# Antibody Fv variants against a bacterial Smr/MutS family protein

The target was a bacterial Smr/MutS family protein: MSKGHLQIDARIDLHGRRVADAHQAVHDFLKRAHGEGACVVLIVTGKGGARPGTGSAFSDGEIGILRRQAPLWLADPRLRHVVAAFGEASPTHGGAGALYVRLRRR

The starting Fv, with VH and VL each numbered sequentially: VH: EVQLQESGPSLVKPSQTLSLTCSVTGDSVSLNVWSWIRKFPGNKLEYMGYILISGRTGYHPSLKSRISITRDTSKNQHYLQLSSVTTEDTATYYCANTDYNYWGEGTLVTVSA VL: DIVLTQSPATLSVTPGDSVSLSCRASQSIDDALHWYQQKSHESPRLLIKYASTRLSGIPSRFSGSGSGTDFTLSINSVETEDFGMYFCQQSYSSPYTFGGGTKLEIK

A model of the two together, with the target as the first chain:
């Protein structure tokens, strides 16, 4: 694959989800995307933290938690057969507020 | 709220191509995965295939030579084409996003001479 | 292809009865099994995902269990709105497949 032309097969947006709901949603999403033969997927967490003048929906602290927790969820041993690698998305796909996840082949 | 609606002919002759449209409102067709599922007389369901965000498709092997799933982002629609139909393709056709449990109402297509 | 075999094909019951519907996979699919309800002239409705996770808004009388090859949907105290078709569906690997369905009908 060309390094500069990453194509996303599926994505999930976790904005507005509570942490427990987001964790389950990520788990379900990765299993399904893996079953569909997706190669690279995007998980949008939002950036969280102190953004001047924004009162995002009732979960600013939860958006920051999602950003910090999603990498831990992806490293879960139960997902080793699904997740090959992950990292921060390019600016075009959300930068620090999103993660690329490379899935293992089926 | 995301809404899906199938449209297309209710009657198709054998050997023709069945063409169906799924119109999507409340979400962008280019930002999700979209599927087609059909229900035969006798209440059997078949997961026909899907189109990924990248545009890559996955098709049921029994349909692989006859099926095409495509999309048009400017119209916010995705499409099913099934070529060389026979009476065994008579079914109710649904467009769906099964990850989020969004379903169209379904459209009955009868293949008959 | 992964074959899902549902049994029985038909269950005739009286409202208030408790029932169990079976789905058996031709190979292990871990917990990647989902249960749908479909009533006449309606779209399928997802009840249970990943063997046992009930979707929001689904009555608690519905529950799912199983893993690997053997899965069960249980309906505790069937209500009149529960009659219709029930399908299992696997998302373990493409092509995704459905079971043949179980018709739940009034005795």
């Amino acid at each position: 694959m060309s390094k500069g032309h990453l194509q996303i097969d599926a994505r999930i947006d976790l904005h507005g989800r509570r942490v427990a709901d987001a964790h389950q949603a990520v788990h379900d999403f990765l299993k399904r995307a893996h079953g569909e033969g997706a190669c690279v997927v995007l998980i949008v967490t939002g950036k969280g933290g102190a953004r001047p003048g924004t009162g995002s929906a009732f979960s600013d602290g939860e958006i920051g938690i999602l950003r910090r927790q999603a990498p831990l969820w992806l490293a879960d041993p139960r997902l080793r057969h699904v997740v090959a690698a992950f990292g921060e998305a390019s600016p075009t796909h959300g930068g620090a507020g999103a993660l690329y996840v490379r899935l293992r082949r089926r | 709220e995301v809404q899906l609606q199938e449209s297309g002919p209710s009657l198709v002759k054998p050997s023709q191509t069945l063409s169906l449209t799924c119109s999507v409102t409340g979400d962008s067709v280019s930002l999700n995965v979209w599927s087609w599922i059909r229900k035969f007389p006798g209440n059997k369901l078949e997961y026909m295939g899907y189109i990924l965000i990248s545009g890559r498709t996955g098709y049921h092997p029994s349909l692989k030579s006859r099926i095409s799933i495509t999309r048009d982002t400017s119209k916010n629609q995705h499409y099913l084409q099934l070529s060389s139909v026979t009476t065994e393709d008579t079914a109710t056709y649904y467009c769906a996003n099964t990850d989020y449990n969004y379903w169209g109402e379904g459209t009955l297509v009868t293949v008959s001479a | 292809d992964i074959v899902l075999t549902q049994s029985p094909a038909t269950l005739s019951v009286t409202p208030g009865d408790s029932v169990s519907l079976s789905c058996r996979a031709s190979q292990s699919i871990d917990d990647a099994l989902h249960w749908y309800q479909q009533k006449s002239h309606e779209s399928p409705r997802l009840l249970i995902k990943y063997a046992s996770t009930r979707l929001s808004g689904i009555p608690s009388r519905f529950s799912g269990s199983g893993s690997g090859t053997d899965f069960t949907l249980s309906i505790n105290s069937v209500e009149t709105e529960d009659f219709g078709m029930y399908f299992c569906q696997q998302s373990y690997s493409s092509p995704y497949t459905f079971g043949g369905g179980t018709k739940l009908e009034i005795k």

All structures and binding outcomes described here were computed, and none was measured in an assay.

## 1. VH Ile53→Pro

VH Ile53, in CDR-H2, packed against target Asp9, Ala10 and Arg11, and its backbone hydrogen-bonded to that of Asp9. Predicted binding was weaker with proline, so the starting design was kept. The variant could not be placed reliably. Proline lacks a backbone NH and may have disrupted the main-chain pairing.

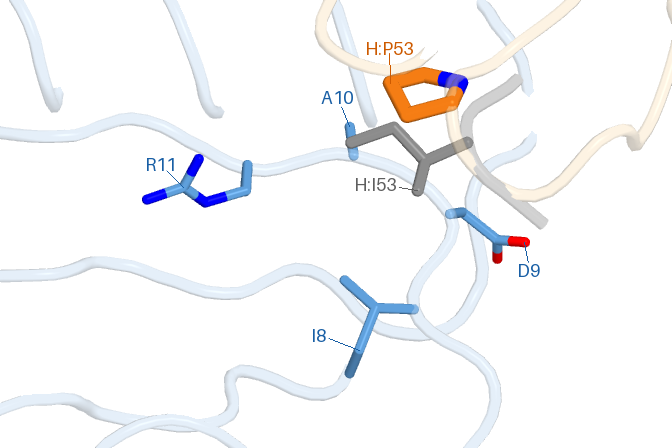
VH Ile53→Pro near target Ile8 to Arg11, with the old side chain gray, the new one orange and target residues blue. Each close-up shows one of several predicted models, with close polar atoms joined by dashes; the text counts only contacts that most of the models share.

## 2. VL Lys49→Leu

Framework residue VL Lys49 packed against target Asp28 and formed a salt bridge with it. The edit was predicted to impair binding and was dropped. The resulting pose was uncertain, but leucine cannot pair with a carboxylate, which suggested that the charge mattered.

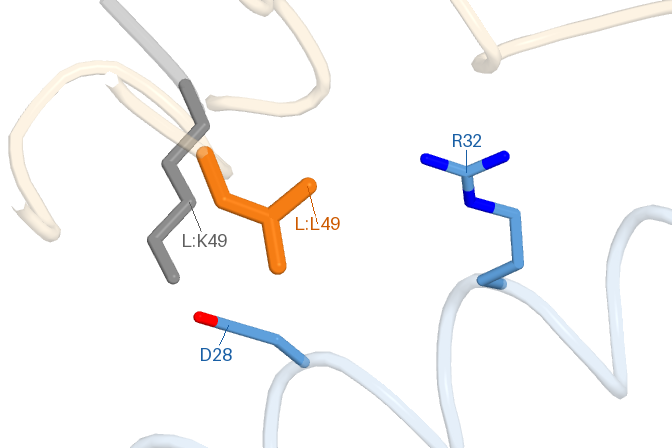
VL Lys49→Leu with target Asp28 and Arg32.

## 3. VH Leu31→Val

VH Leu31, in CDR-H1, only grazed target Arg11. Valine left predicted binding essentially unchanged and was not adopted. No dependable pose emerged, although little effect was plausible at so peripheral a position.

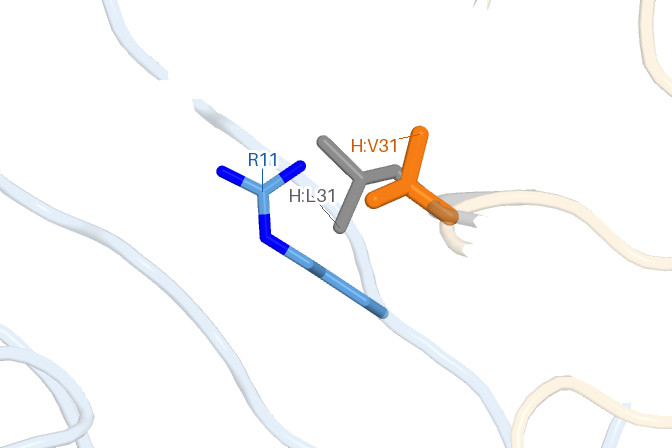
VH Leu31→Val beside target Arg11.

## 4. VL Tyr96→Phe

VL Tyr96, in CDR-L3, hydrogen-bonded to the backbone of target Arg32 and Glu36 and packed against Gly35 and Glu36. The modelled interface improved greatly, and this variant became the best design so far.

VL Phe96 packed against all three of these helix residues. Nearby, VL Tyr92 gained a hydrogen bond and packing with target Arg106, which VL Ser93 also contacted. Removing the hydroxyl may have let the ring settle against the helix and brought the rest of the loop closer.

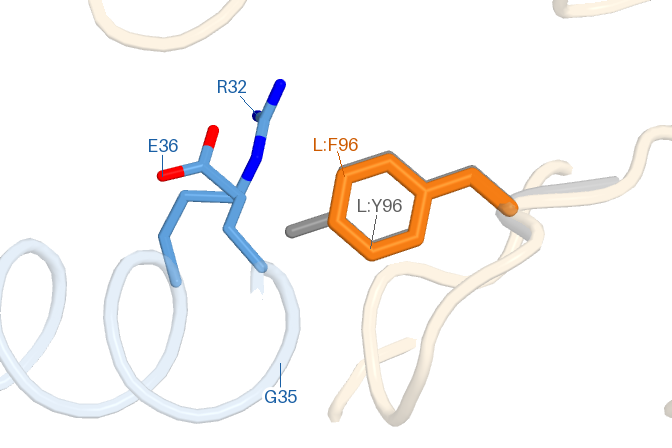
VL Tyr96→Phe with target Arg32, Gly35 and Glu36.

## 5. VH Ile53→Leu

In the best design so far, VH Ile53 packed along target Ile8 to Arg11 and paired with the Asp9 backbone. Leucine was predicted to be harmless but offered no gain, so isoleucine stayed. It preserved the backbone bond and all the packing except that with Ile8, suggesting that either medium-sized aliphatic side chain fitted.

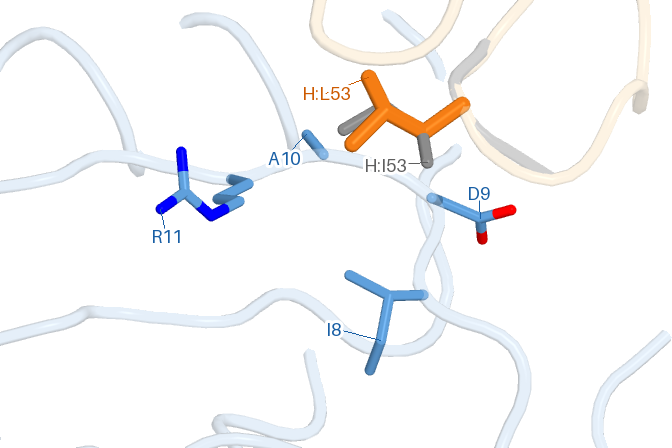
VH Ile53→Leu alongside target Ile8 to Arg11.

## 6. VL Tyr50→Ser

VL Tyr50, in CDR-L2, packed against target Asp28 and Lys31 and hydrogen-bonded to the Asp28 backbone. Predicted binding held steady, and the edit was not retained. Serine hydrogen-bonded to Asp28, while VL Asp30 gained a salt bridge with target Lys31 and VL Lys49 packed against Asp28. These contacts may have offset the missing ring.

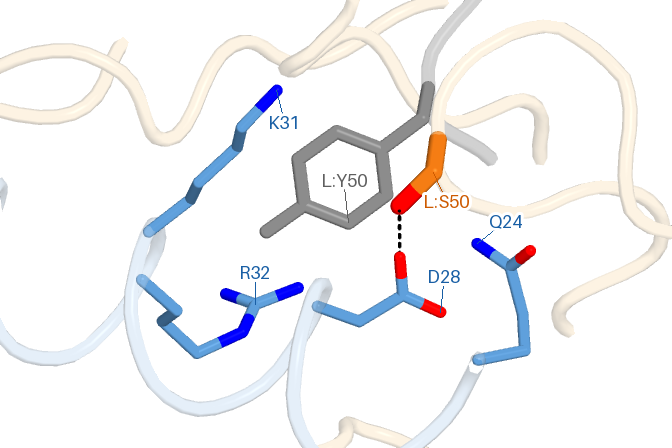
VL Tyr50→Ser with target Gln24, Asp28, Lys31 and Arg32.

## 7. VH Ile53→Trp

This edit placed an indole where VH Ile53 lay along target Ile8 to Arg11. The modelled interface deteriorated sharply, and isoleucine was kept. The backbone bond to Asp9 survived, but the packing at this position vanished, and new contacts from VH Asn32, Val33 and Ser54 did not compensate. Tryptophan was probably too large for the space that isoleucine or leucine could fill.

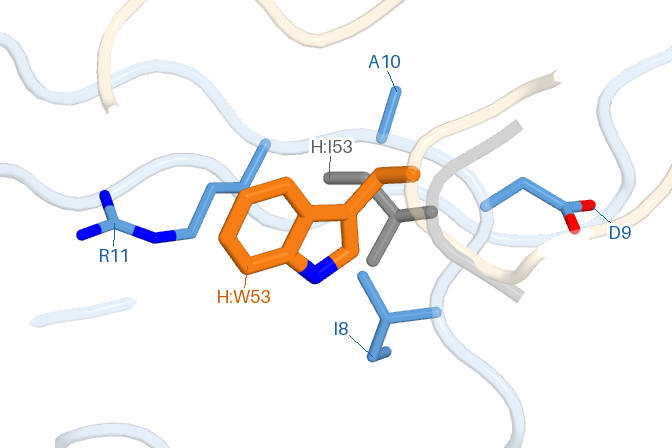
VH Ile53→Trp near target Ile8 to Arg11.

## 8. VL Phe96→Trp

VL Phe96 rested against target Arg32, Gly35 and Glu36. With tryptophan, predicted binding was much weaker, so phenylalanine remained. The variant had no trustworthy pose. Together with the tyrosine result, this suggested a snug site that preferred a plain phenyl ring to larger, more polar aromatics.

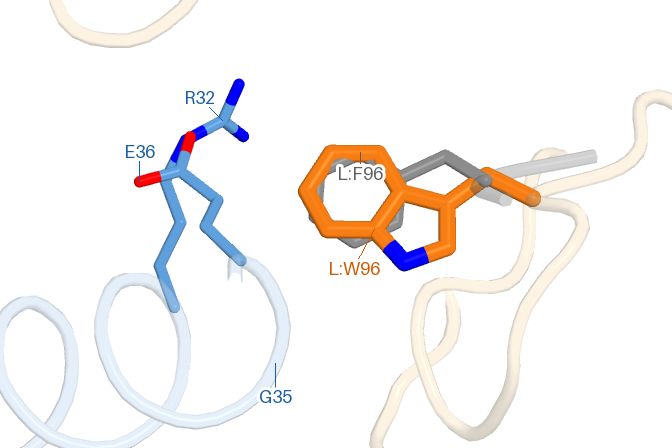
VL Phe96→Trp with target Arg32, Gly35 and Glu36.

## 9. VL Ser94→Ala

VL Ser94, in CDR-L3, shared a main-chain hydrogen bond with target Gly35. The edit was predicted to be neutral and was not carried forward. Alanine made the same bond, so the serine hydroxyl appeared dispensable.

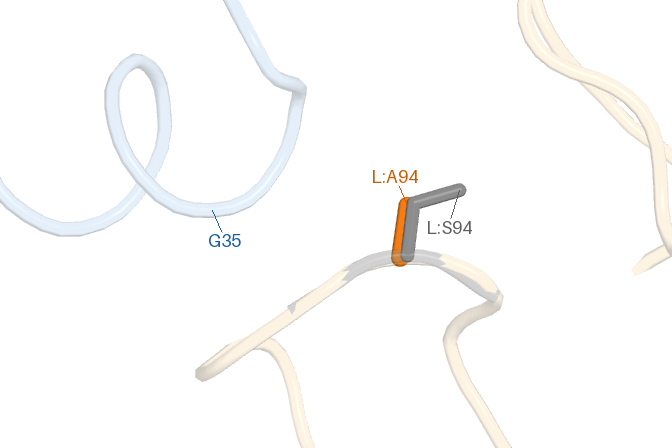
VL Ser94→Ala beside target Gly35.

## 10. VL Ser91→Arg

VL Ser91, also in CDR-L3, made only marginal contact with target Lys31, Arg32 and Gly35. Arginine was predicted to be very harmful and was rejected. It formed a salt bridge with target Glu36, but VL Tyr92 lost a hydrogen bond to Arg106. A long, positive side chain near Lys31 and Arg32 may have caused crowding or repulsion that outweighed the new ion pair.

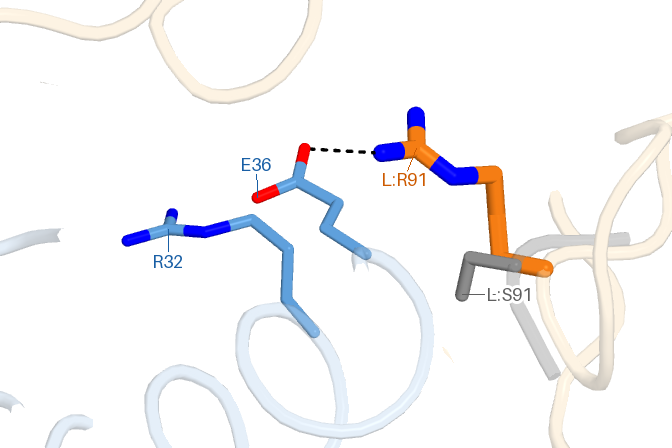
VL Ser91→Arg with target Arg32 and Glu36.

## 11. VH Arg56→Gln

VH Arg56, in CDR-H2, packed against target Asp9, formed a salt bridge with it and hydrogen-bonded to the Gly37 backbone. The modelled interface deteriorated, and arginine was retained. Glutamine only brushed Asp9, apparently lacking the charge and reach to link the two target loops.

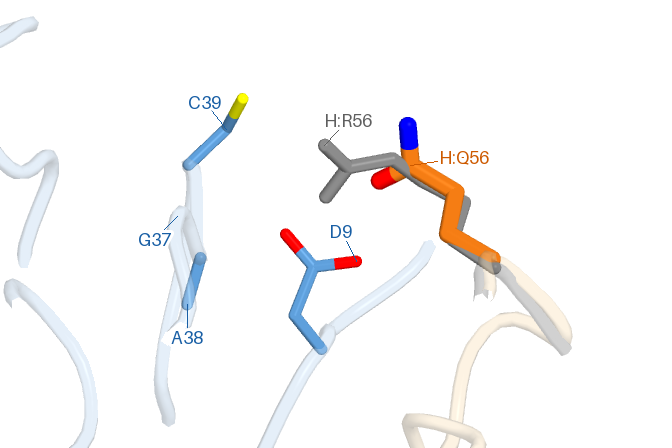
VH Arg56→Gln with target Asp9, Gly37, Ala38 and Cys39.

## 12. VH Tyr50→Gly

VH Tyr50, in CDR-H2, packed against target Glu36 and hydrogen-bonded to its backbone. Predicted binding was far weaker, and the variant was discarded. Glycine made no stable contact, VH Leu52 lost its packing on Glu36, and VH Asp99 lost its salt bridge with target Arg32. The ring probably supported its neighbors as well as engaging the helix itself.

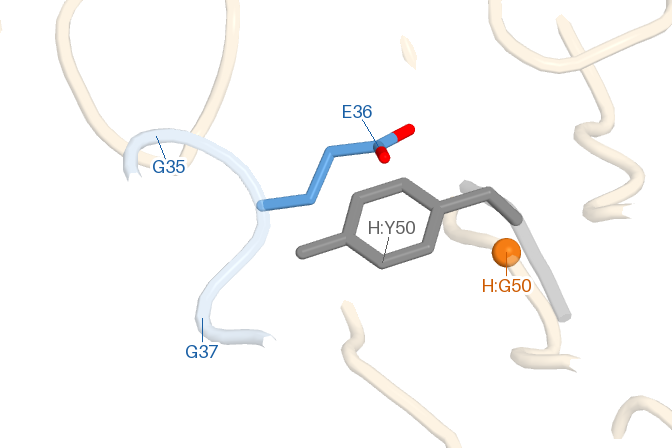
VH Tyr50→Gly near target Gly35, Glu36 and Gly37.

## 13. VH Leu52→Ile

VH Leu52, in CDR-H2, packed against both target Asp9 and Glu36. Isoleucine was predicted to impair binding severely, so leucine stayed. The pose was too uncertain for contacts to explain this. Since the two residues are isomers, branching nearer the backbone may have been the problem.

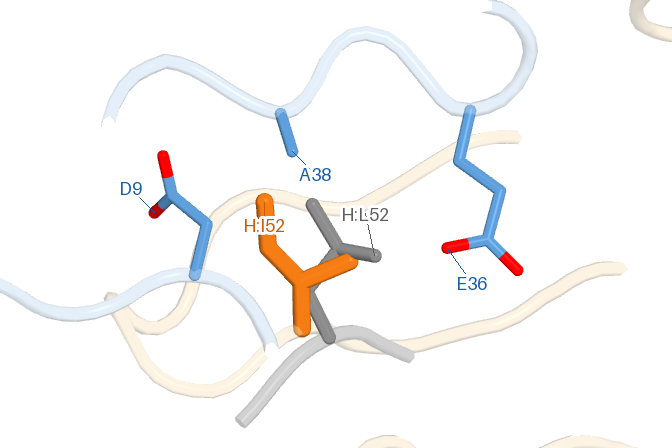
VH Leu52→Ile with target Asp9, Glu36 and Ala38.

## 14. VH Tyr100→Asp

VH Tyr100, in CDR-H3, lightly touched target Arg11, Ile12 and Arg17. The edit made no appreciable difference to predicted binding and was not kept. Aspartate formed no lasting contact despite the nearby arginines, suggesting that this position contributed little.

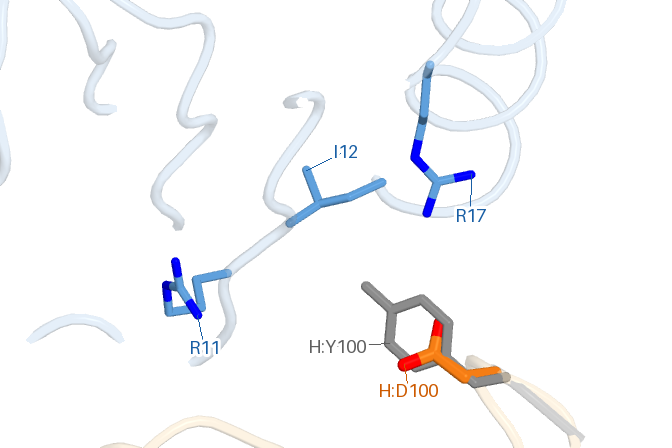
VH Tyr100→Asp near target Arg11, Ile12 and Arg17.

## 15. VH Asp99→Ser

VH Asp99, in CDR-H3, packed against target Arg32 and formed a salt bridge with it, while lying close to the like-charged Glu36. Serine was predicted to improve binding, and this variant, which retained VL Phe96, became the best design so far.

VH Ser99 had only faint contact with either residue. VH Ile53 also lost its packing on target Ile8, as did VL Ser93 on Arg106. Relief of the repulsion from Glu36 may have been worth more than these contacts and the salt bridge.

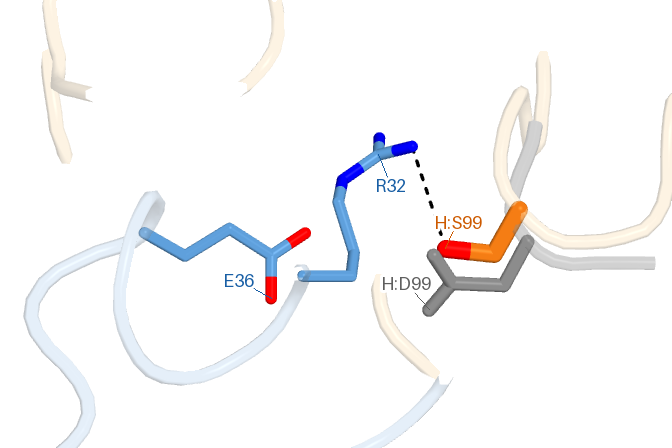
VH Asp99→Ser with target Arg32 and Glu36.

## 16. VL Ser94→Ala

This edit was repeated with VH Ser99 present, where VL Ser94 still bonded to the backbone of target Gly35. Once more the modelled interface neither improved nor deteriorated, and serine remained. Alanine preserved the bond, again pointing to a main-chain role.

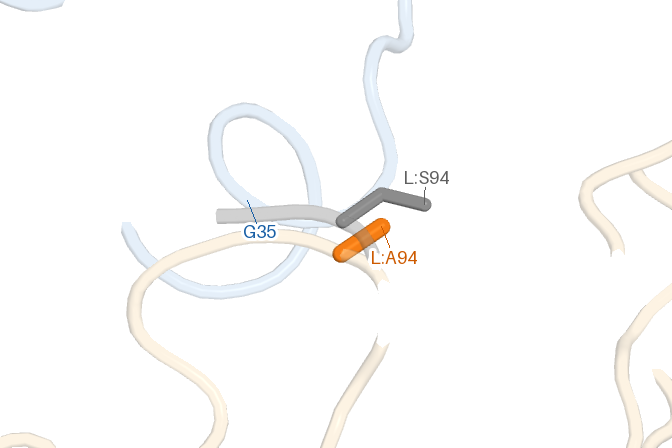
VL Ser94→Ala next to target Gly35.

## 17. VH Thr98→Phe

VH Thr98, in CDR-H3, hydrogen-bonded to target Arg32. Predicted binding was markedly weaker with phenylalanine, which was not adopted.

The ring packed against target Phe29, Arg32, Ala33 and Glu36, and its backbone bonded to Arg32. However, VH Tyr47 switched its hydrogen bond from Arg32 to Glu36, VH Leu52 lost its packing on Glu36, and VL Tyr92 lost a bond to Arg106. Accommodating the ring probably shifted the binder at a cost greater than the added packing.

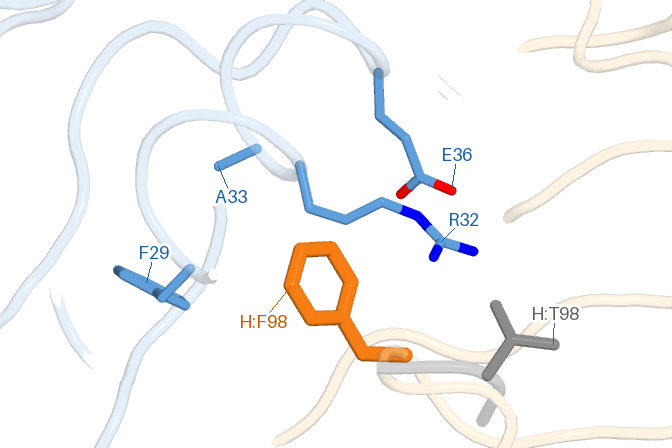
VH Thr98→Phe with target Phe29, Arg32, Ala33 and Glu36, the old binder superimposed on the new pose.

## 18. VH Ser54→His

VH Ser54, in CDR-H2, paired with the backbone of target Ile8, and both hydrogen-bonded to and packed against Asp9. The edit was predicted to be harmful and was dropped. Histidine kept the Ile8 bond but exchanged the Asp9 contacts for similar ones with Gln7, while VH Leu52 gained packing on target Ala38. A small hydroxyl directed at Asp9 appeared to be the better fit.

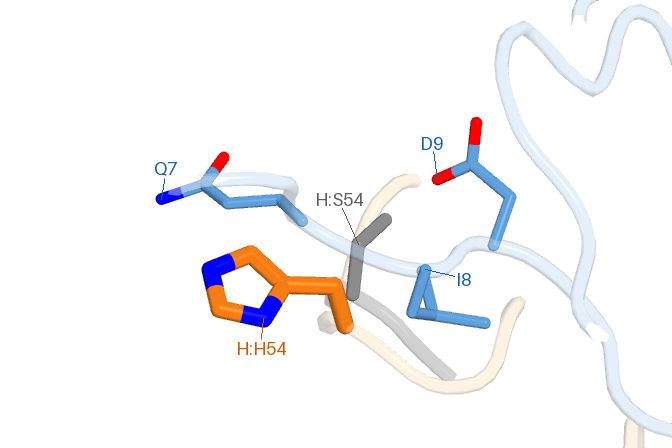
VH Ser54→His with target Gln7, Ile8 and Asp9.

## Final design and the target's preferences

The best design overall carried VL Tyr96→Phe + VH Asp99→Ser. Its interface was confidently modelled, and its predicted binding was much stronger than that of the starting Fv.

Final sequences: VH: EVQLQESGPSLVKPSQTLSLTCSVTGDSVSLNVWSWIRKFPGNKLEYMGYILISGRTGYHPSLKSRISITRDTSKNQHYLQLSSVTTEDTATYYCANTSYNYWGEGTLVTVSA VL: DIVLTQSPATLSVTPGDSVSLSCRASQSIDDALHWYQQKSHESPRLLIKYASTRLSGIPSRFSGSGSGTDFTLSINSVETEDFGMYFCQQSYSSPFTFGGGTKLEIK

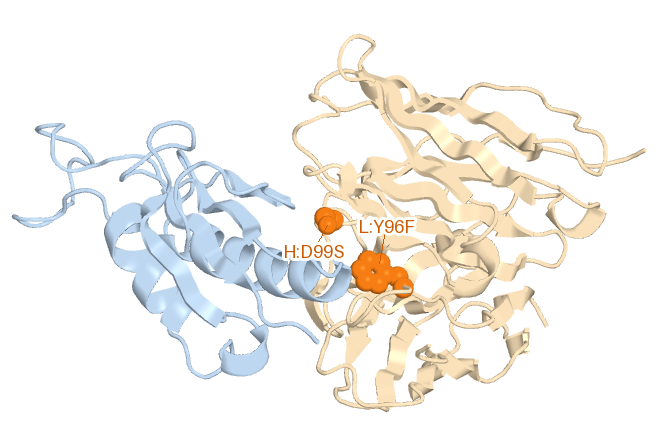
The whole final complex, with the target pale blue, the binder pale orange and side chains that differ from the start as orange spheres.

Around target Ile8 to Arg11, the predictions favored main-chain pairing with CDR-H2 and closely matched side chains. These were leucine at VH 52, isoleucine or leucine at VH 53, a small hydroxyl at VH 54, and arginine at VH 56 to pair with Asp9.

Along the target helix from Asp28 to Glu36, they favored a positive charge at VL 49, phenylalanine at VL 96 and tyrosine at VH 50. Small polar residues were preferred at VH 98, VH 99 and VL 91. VL Asp31 with target Lys31, VH Tyr47 with Arg32 and VL Tyr92 with Arg106 also contributed contacts but were never edited. VH 31, VH 100, VL 50 and VL 94 tolerated the replacements tried.

The predictions argued against proline or tryptophan at VH 53, isoleucine at VH 52, and an acidic residue at VH 99 beside target Glu36. They also disfavored added bulk at VH 54, VH 98, VL 91 or VL 96, even where it created new contacts.